# Side-chain substitutions in a nanobody against an MGMT family protein

The target is an MGMT family protein from Glycomycetaceae, possibly one domain of it: MQEHEWSEQVEEVLNRLPEGTWTSYGELAELVGTGPRQVARFLAQGYGVANAFRVLRSNGTVSDGFRWSNPTYPDVHDALRCAGIRLSTNRVADSAQRLDAEELRELLKPDFEAHS

The starting binder is a nanobody: QVQLVESGGGSVQAGGSLRLSCAASGVIFSIIRMGWFRQAPGKQREFVAAIRIRIPFTYYADSVKGRFTITRDNAKNTMYLQMDSLKPEDTAVYYCNAREIRNGGDRENYWGQGTQVTVSS

Structure prediction before any mutation:
């Protein structure tokens, strides 16, 4: 599978994530037609992908392998809260704030306009 | 258990407008998305529009963008679909849909019984 083609889509959709939303490796993988582990590997390589910290496991937990590209950044859970994501006492992100692959595909459309 | 009741369907001339309503009742606090689908005779059910309950995010099928507007009244637990500039190809049974999220991240869809929209030329 052509990693360079889907990686641009991943970067674009993450740049467009609305405030207070997150997604999972599995949803991104479904969006771009690859596996969740390939997405995780791409994000972990530290290419400075915007909002990579807002990509979580499907159950709303931070991946064990998550690392900041800049090691001076604070605890990832504090960063998630600052992005408007609600976390339970067990540090699980609110699943009502997760975007699925269908919704991620809407973000990639050139004429997408957010409505409330 | 969630119940969805559609209303507002009917017959209209091409270029006209209709407003559909979907009232939700029951155990609705876990609903995260509501939307509309439609099905013309002999065709598969197709997506029309969706609105998220707790985030400001709405989206539409390409065929209805700019003509249809989805909104929600939280106080009445009611979703609306304003349909303007209607075309004969919009003729279908329109179904209200709601997506629930449960403990553990499971998702469930609820469907209404449908309301007929007929657009004549």
């Amino acid at each position: 599978m052509q990693e360079h083609e889907w990686s641009e889509q991943v970067e674009e959709v993450l740049n467009r994530l609305p405030e207070g939303t997150w997604t999972s490796y599995g949803e991104l993988a479904e969006l771009v037609g690859t596996g969740p582990r390939q997405v995780a590997r791409f994000l972990a390589q530290g290419y400075g992908v915007a909002n990579a910290f807002r990509v979580l496991r499907s159950n709303g937990t931070v991946s064990d392998g998550f690392r900041w590209s800049n090691p001076t950044y604070p605890d990832v859970h504090d960063a998630l809260r600052c992005a408007g994501i609600r976390l339970s006492t067990n540090r699980v992100a609110d699943s009502a704030q997760r975007l699925d692959a269908e919704e991620l595909r809407e973000l990639l459309k050139p004429d997408f306009e957010a409505h409330s | 258990q969630v119940q969805l009741v559609e209303s507002g369907g009917g017959s209209v001339q091409a270029g006209g407008s209709l407003r559909l309503s979907c009232a939700a009742s029951g155990v609705i606090f876990s609903i995260i998305r509501m939307g509309w689908f439609r099905q013309a005779p002999g065709k598969q059910r197709e997506f029309v529009a969706a609105i998220r309950i707790r985030i400001p995010f709405t989206y539409y099928a390409d065929s209805v963008k700019g003509r249809f507007t989805i909104t929600r009244d939280n106080a009445k637990n009611t979703m609306y679909l304003q349909m303007d500039s209607l075309k004969p190809e919009d003729t279908a049974v329109y179904y209200c849909n709601a997506r629930e999220i449960r403990n553990g991240g499971d998702r469930e869809n609820y469907w209404g019984q449908g309301t007929q929209v007929t657009v004549s030329s």

Residues are numbered sequentially along each chain, without an antibody numbering scheme. Every structure and every change in binding below is computed from predicted interfaces, and none is measured.

## The site

The target offers helical residues, including Ala96, Glu103, Glu106 and Leu107, alongside loop residues such as Thr21, Arg98, Asp100, Phe112 and His115. The surface thus mixes charged and nonpolar side chains.

The binder meets it with all three complementarity-determining regions (CDRs). Ile32 of CDR1 rests on target Ala96, CDR2 reaches from target Thr21 to Glu103 and His115, and arginines in CDR3 pair with target Asp100. Framework residues Asp62 and Lys65 form salt bridges with target Lys109 and Asp111, respectively.

Each candidate carries substitutions in the binder and is compared with the parent, the best design up to that point.

## Candidate 1: Ile55Val and Ile101Leu

Ile55, in CDR2, lies against target Thr21, while Ile101, in CDR3, only grazes target Ser95. Together, the substitutions are predicted to strengthen binding to the target.

Val55 keeps Thr21 and adds target Gln97, and Leu101 settles against target Ser95 and Ala96. Binder Phe57 gains target Pro18, while binder Tyr59 loses target Glu102. Both new side chains remain aliphatic, so better shape matching is a likely explanation, though their shares cannot be separated here. This candidate becomes the parent.

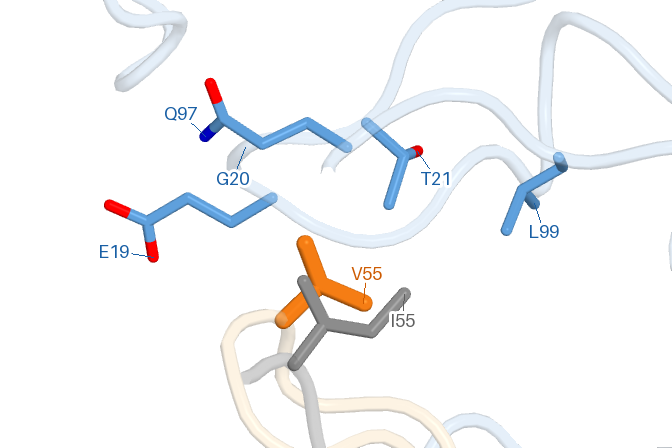
Ile55Val near target Thr21 and Gln97, with the old side chain in gray, the new one in orange and target residues in blue. The close-ups each come from a single predicted structure, whose polar contacts are dashed; only those that persist from model to model count as bonds in the text.

## Candidate 2: Arg33Ala and Phe57Trp

In this parent, Arg33 of CDR1 forms a salt bridge with target Glu103. Phe57 of CDR2 nestles among target Pro18, Leu99, Glu103, Leu107 and Phe112. Following both substitutions, the modelled complex shows impaired binding.

Ala33 makes no lasting contact. Trp57 keeps the phenylalanine's partners and adds target Glu106, while at target Glu103 binder Arg107 gains a salt bridge and binder Tyr59 loses its packing. The larger ring may crowd its neighbour, or the loss of Arg33 may matter. The parent stays.

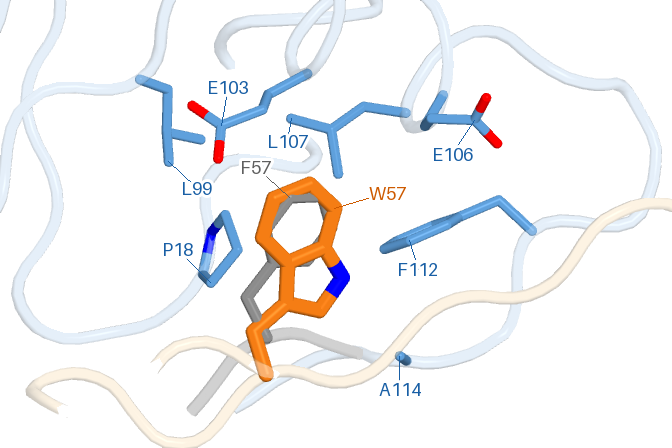
Phe57Trp among target Pro18, Leu99, Glu103, Glu106, Leu107 and Phe112.

## Candidate 3: Arg33Gly and Thr58Leu

Arg33 pairs with target Glu103. Thr58 of CDR2, initially hydrogen-bonded to the backbone of target His115, has no stable partner in this parent. Where these substitutions are made, predicted affinity is roughly preserved.

Gly33 gives up the salt bridge, Leu58 leans on His115, and binder Phe57 loses target Pro18. Gains and losses may cancel, or each may be minor. Neither substitution is kept.

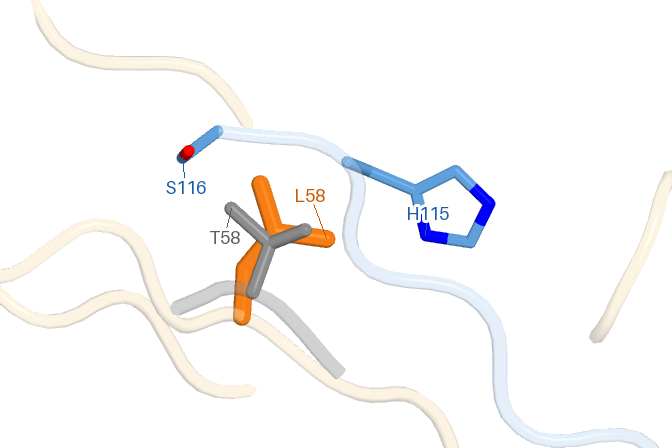
Thr58Leu beside target His115 and Ser116.

## Candidate 4: Asn109Asp

Asn109, in CDR3, has no persistent contact with the target. Per the model, Asn109Asp probably enhances recognition.

Asp109 has no such contact either, so the contacts leave this gain unexplained. An effect of the negative charge on the arginine-rich CDR3 is conceivable but speculative. Asp109 joins the parent.

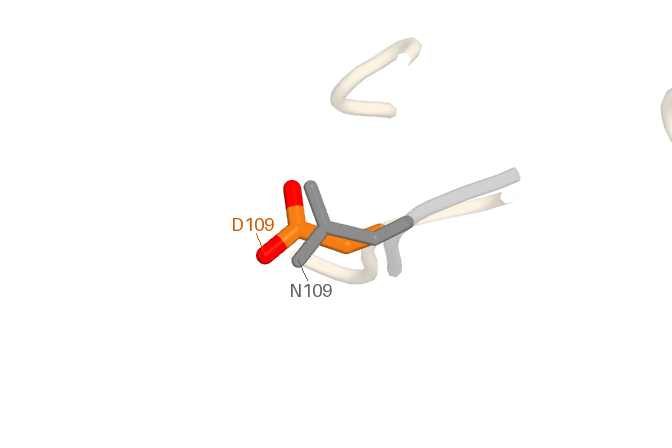
Asn109Asp, with no target residue close enough to be drawn.

## Candidate 5: Tyr59Arg

Tyr59, in CDR2, lies along the target helix at Glu103 and Glu106 and hydrogen-bonds to Glu103. Were the binder to take on Tyr59Arg, the predicted result would be a large loss of binding.

No reliable pose emerges, so new contacts cannot be described. Arginine might seem a natural partner for glutamates, but a flexible cation apparently cannot replace the flat phenol ring here. Tyr59 remains.

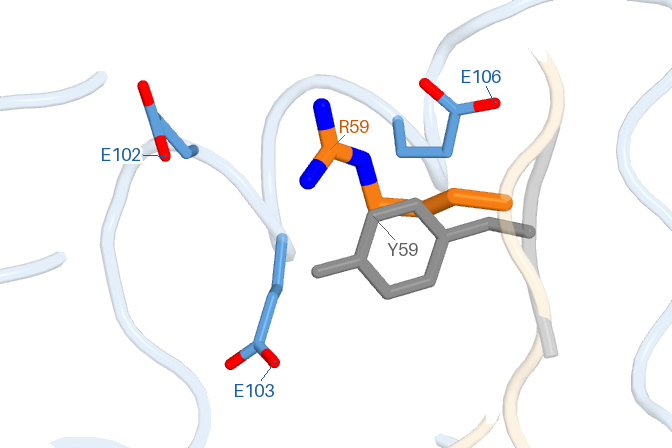
Tyr59Arg near target Glu102, Glu103 and Glu106.

## Candidate 6: Val55Ile

Val55 touches target Thr21 and Gln97. Restoring the original isoleucine is predicted to weaken binding.

Ile55 retains only Thr21, and neighbouring Pro56 loses its contact with target Glu19. This reversal isolates part of candidate 1 and shows that the model prefers valine. The extra methylene group may keep the loop from seating as closely. Val55 stays.

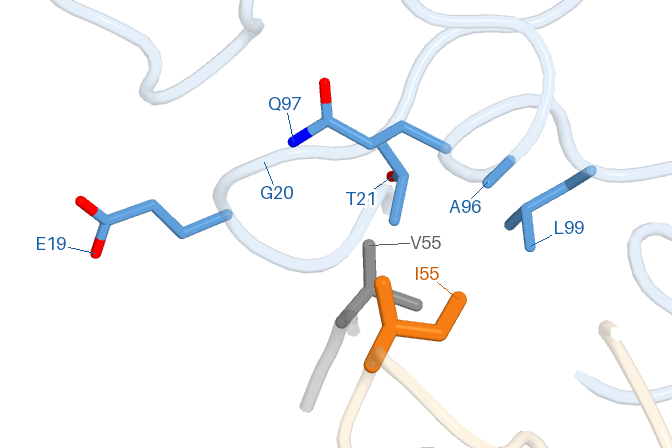
Val55Ile near target Glu19, Thr21 and Gln97.

## Candidate 7: Arg54Gly, Thr58Ile and Arg107Lys

Arg54 of CDR2 sits near target Arg86, and Arg107 of CDR3 near target Arg98, both pairings of like charge. Thr58 has no steady partner. Following the three substitutions, the complex shows improved predicted binding.

Gly54 makes no lasting contact, Ile58 rests against target His115, and Lys107 forms a salt bridge with target Asp100. Relief of repulsion, added packing and charge pairing could each help, and none can be singled out. All three pass into the new parent.

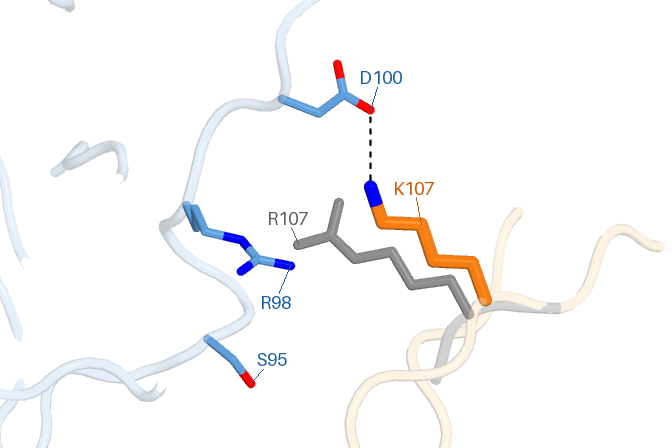
Arg107Lys near target Ser95, Arg98 and Asp100.

## Candidate 8: Tyr59Lys

Tyr59 still lies against target Glu103 and Glu106. Where Tyr59Lys is made, computed affinity drops sharply.

As with arginine, the model cannot place the binder with confidence. This suggests that the ring's broad surface matters more than a charge complementary to the helix. The parent is unchanged.

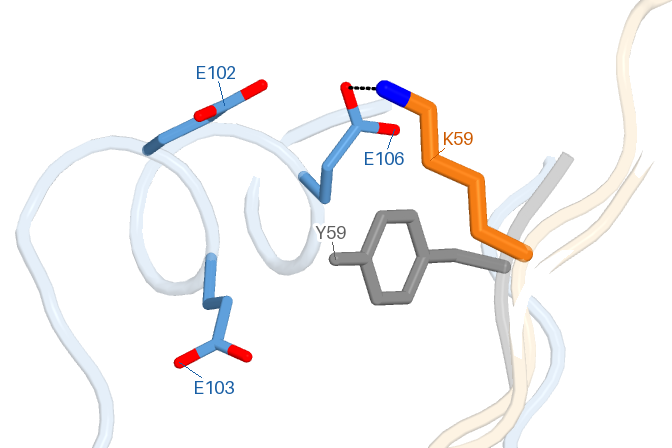
Tyr59Lys near target Glu102, Glu103 and Glu106.

## Candidate 9: Ile58Thr and Lys107Trp

Ile58 contacts target His115, and Lys107 pairs with target Asp100. Per the model, this combination probably impairs recognition.

Thr58 only brushes target Phe112 and His115. Trp107 trades the salt bridge for contact with target Arg98, to which the backbone of binder Gly105 now hydrogen-bonds. These additions apparently fail to repay the lost packing, the lost charge pair, or both. Neither substitution is retained.

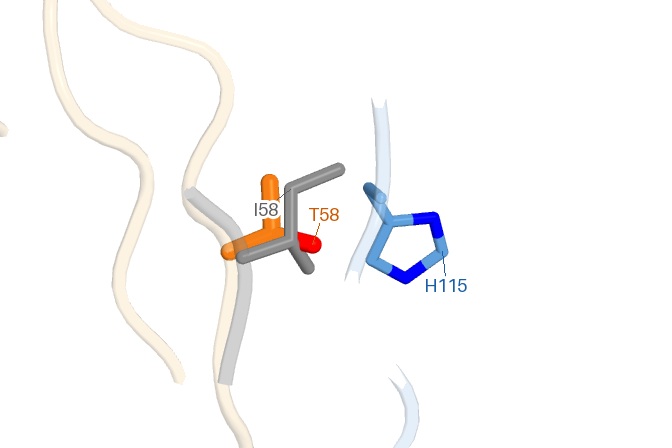
Ile58Thr beside target His115.

## Candidate 10: Tyr59Arg

This substitution now meets a parent carrying Gly54, Ile58 and Lys107, in which Tyr59 covers target Glu103 and Glu106. Were this binder to take on Tyr59Arg, a severe loss of binding would be expected.

Again there is no dependable pose. Seeing this in both backgrounds supports the inference that the tyrosine itself matters, and it is kept.

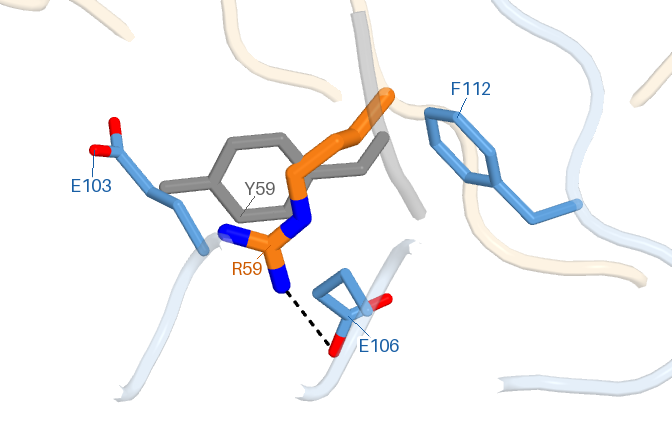
Tyr59Arg near target Glu103, Glu106 and Phe112.

## Candidate 11: Pro56Tyr and Phe57Asn

Pro56 of CDR2 touches target Glu19 and His115, while Phe57 occupies the patch around target Leu99, Leu107 and Phe112. The pair of substitutions is predicted to weaken binding greatly.

The binder's placement becomes uncertain. Removing proline may loosen the loop, and a small polar asparagine is poorly suited to covering a largely hydrophobic patch. Either could account for the result, and the parent stands.

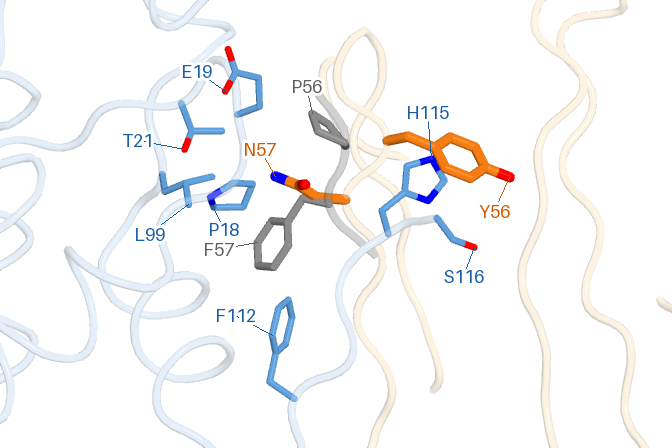
Pro56Tyr and Phe57Asn, with the variant laid onto the parent's pose, near target Glu19, Leu99, Phe112 and His115.

## Candidate 12: Ile32Pro and Leu101Val

Ile32 and Leu101 both touch target Ala96, and Leu101 also touches target Ser95. Following these substitutions, the modelled complex shows greatly impaired binding.

Pro32 still meets Ala96, but the shorter Val101 reaches only Ser95. Binder Val55 and Pro56 lose target Gln97 and Glu19, respectively. New contacts appear elsewhere, including a salt bridge from binder Arg99 to target Glu102. The binder seems to shift into a poorer fit, perhaps because proline constrains CDR1 or valine leaves a gap. Both substitutions are discarded.

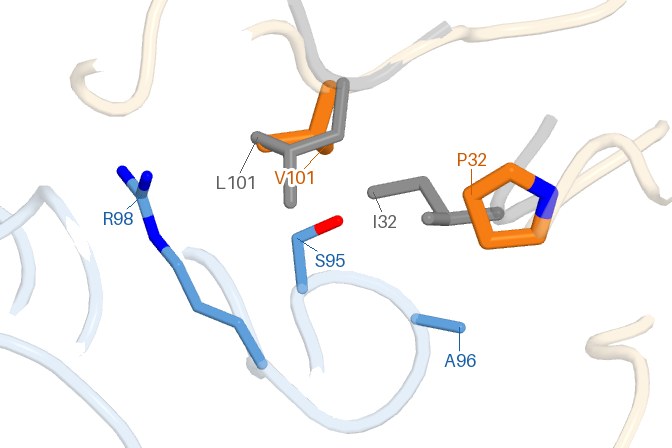
Ile32Pro and Leu101Val, with the parent laid onto the new pose, near target Ser95, Ala96 and Arg98.

## Candidate 13: Phe57Leu

Phe57 spans target Pro18, Leu99, Glu103, Leu107 and Phe112. Where Phe57Leu is made, predicted affinity slips.

Leu57 holds only Glu103 and Phe112, and binder Pro56 loses target Glu19. Hydrophobicity alone appears insufficient, since leucine lacks the ring's reach across the patch. Phe57 remains.

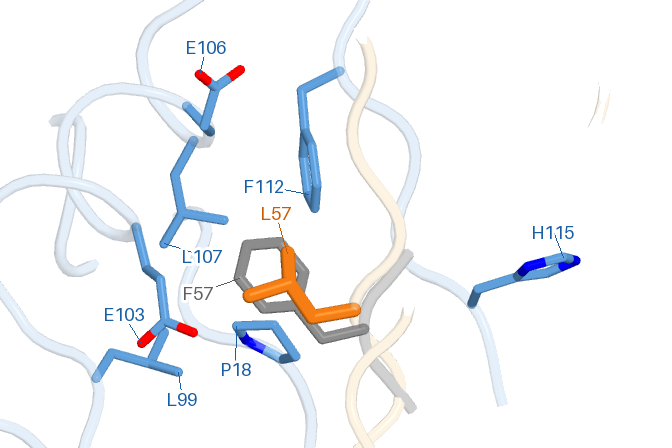
Phe57Leu among target Pro18, Leu99, Glu103, Leu107 and Phe112.

## Candidate 14: Phe57His, Arg99Lys and Lys107Arg

Phe57 fills its largely nonpolar patch. In CDR3, Arg99 makes only marginal contact with target Asp100, while Lys107 forms a salt bridge to it. Per the model, the three substitutions probably impair recognition severely.

No trustworthy pose results. The CDR3 substitutions both conserve charge, making the smaller, more polar histidine a plausible cause, but its effect is not isolated. The parent stays.

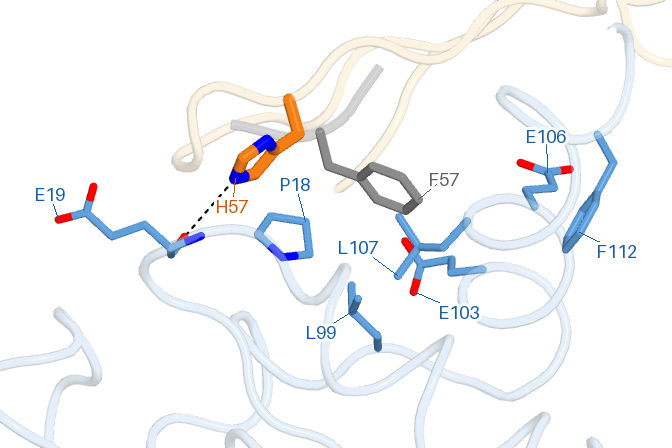
Phe57His among target Pro18, Leu99, Glu103, Leu107 and Phe112.

## Candidate 15: Pro56Ser and Ile58Val

Pro56 and Ile58 both contact target His115, and Pro56 also meets target Glu19. Were the binder to take on both substitutions, the computed result would be a large loss of binding.

Ser56 merely skims target Pro18, His115 and Ser116, and Val58 has no stable partner. The likely cost is lost packing around His115, perhaps compounded by a more flexible CDR2. Neither is carried forward.

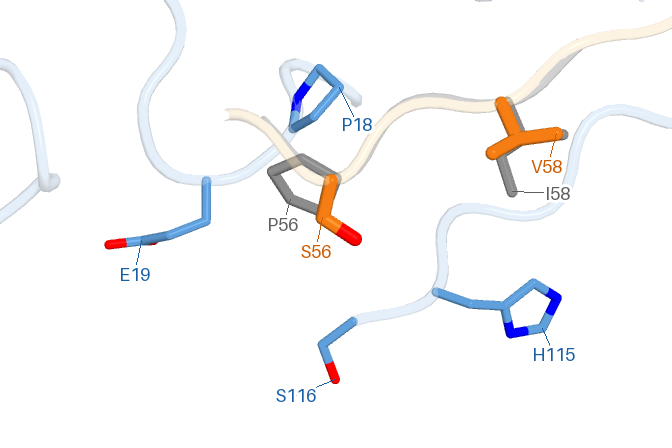
Pro56Ser and Ile58Val near target Pro18, Glu19, His115 and Ser116.

## Candidate 16: Arg52Gln and Ile58Asn

Arg52 of CDR2 hydrogen-bonds to the backbone of target Ala96 and Arg98 and forms a salt bridge with target Glu103. Ile58 lies against target His115. These substitutions are predicted to weaken binding markedly.

The model finds no convincing arrangement. Glutamine lacks arginine's charge and reach, and asparagine offers less nonpolar surface than isoleucine, so either loss could contribute. The parent is retained.

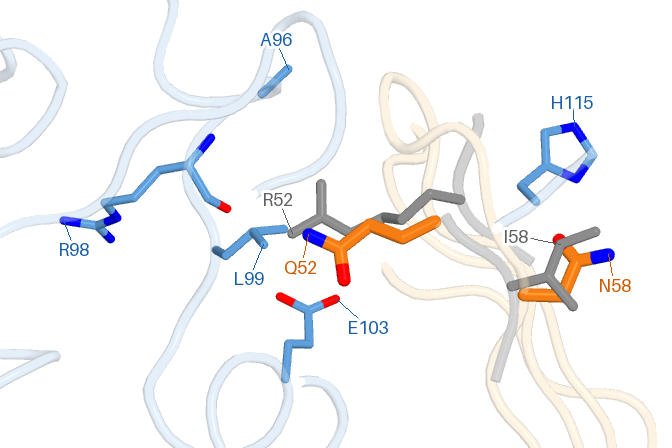
Arg52Gln and Ile58Asn, with the variant laid onto the parent's pose, near target Ala96, Arg98, Glu103 and His115.

## Candidate 17: Ile32Lys

Ile32 rests on the small, nonpolar side chain of target Ala96. Following Ile32Lys, the complex shows much poorer predicted binding.

Lys32 still touches Ala96, and binder Arg33 gains salt bridges with target Asp100, Glu102 and Glu103. However, binder Pro56, Phe57 and Leu101 lose target Glu19, Pro18 and Ser95, respectively. As with proline in candidate 12, replacing the isoleucine seems to disturb packing well beyond CDR1, and new salt bridges do not compensate. Ile32 stays.

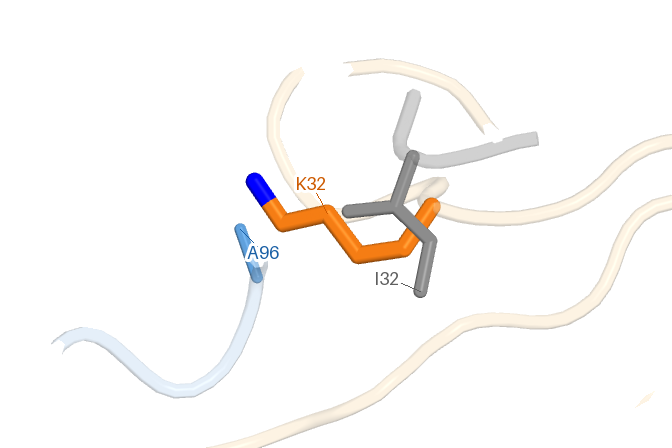
Ile32Lys beside target Ala96.

## The final design

Candidate 7 is the best overall, carrying Arg54Gly, Ile55Val, Thr58Ile, Ile101Leu, Arg107Lys and Asn109Asp. Its interface is modelled with confidence, and it is predicted to bind far better than the starting nanobody.

Its sequence is: QVQLVESGGGSVQAGGSLRLSCAASGVIFSIIRMGWFRQAPGKQREFVAAIRIGVPFIYYADSVKGRFTITRDNAKNTMYLQMDSLKPEDTAVYYCNARELRNGGDKEDYWGQGTQVTVSS

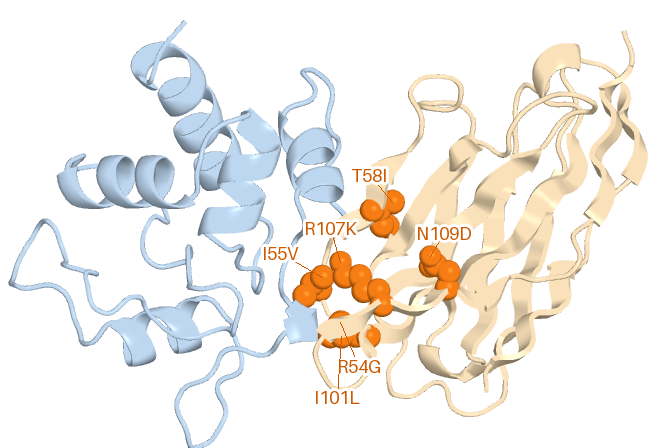
The final complex, with the target in pale blue, the binder in pale orange and side chains that differ from the start as orange spheres.

## What this target wants from a binder

The predictions favor an interface carried mainly by CDR2. Phenylalanine at binder position 57 spans the patch around target Leu99, Leu107 and Phe112, and tyrosine at 59 covers target Glu103 and Glu106. Valine is preferred to isoleucine at 55, beside target Thr21 and Gln97. Pro56 and Ile58 against target His115, and Arg52 between the target backbone and Glu103, also look worth keeping, although they change only in combinations.

Outside CDR2, the model favors aliphatic side chains at target Ala96, supplied by Ile32 and Leu101. Binder Lys107 pairs with target Asp100, and the framework salt bridges from Asp62 and Lys65 persist. Binder Asp109 is favored for reasons the contacts do not reveal.

The predictions argue against arginine or lysine at binder position 59, lysine at 32, and smaller or more polar residues at 57. They also hint that arginines close to target Arg86 or Arg98 are best avoided. On this surface, the modelled binder does best when charge pairing is added without disturbing close packing.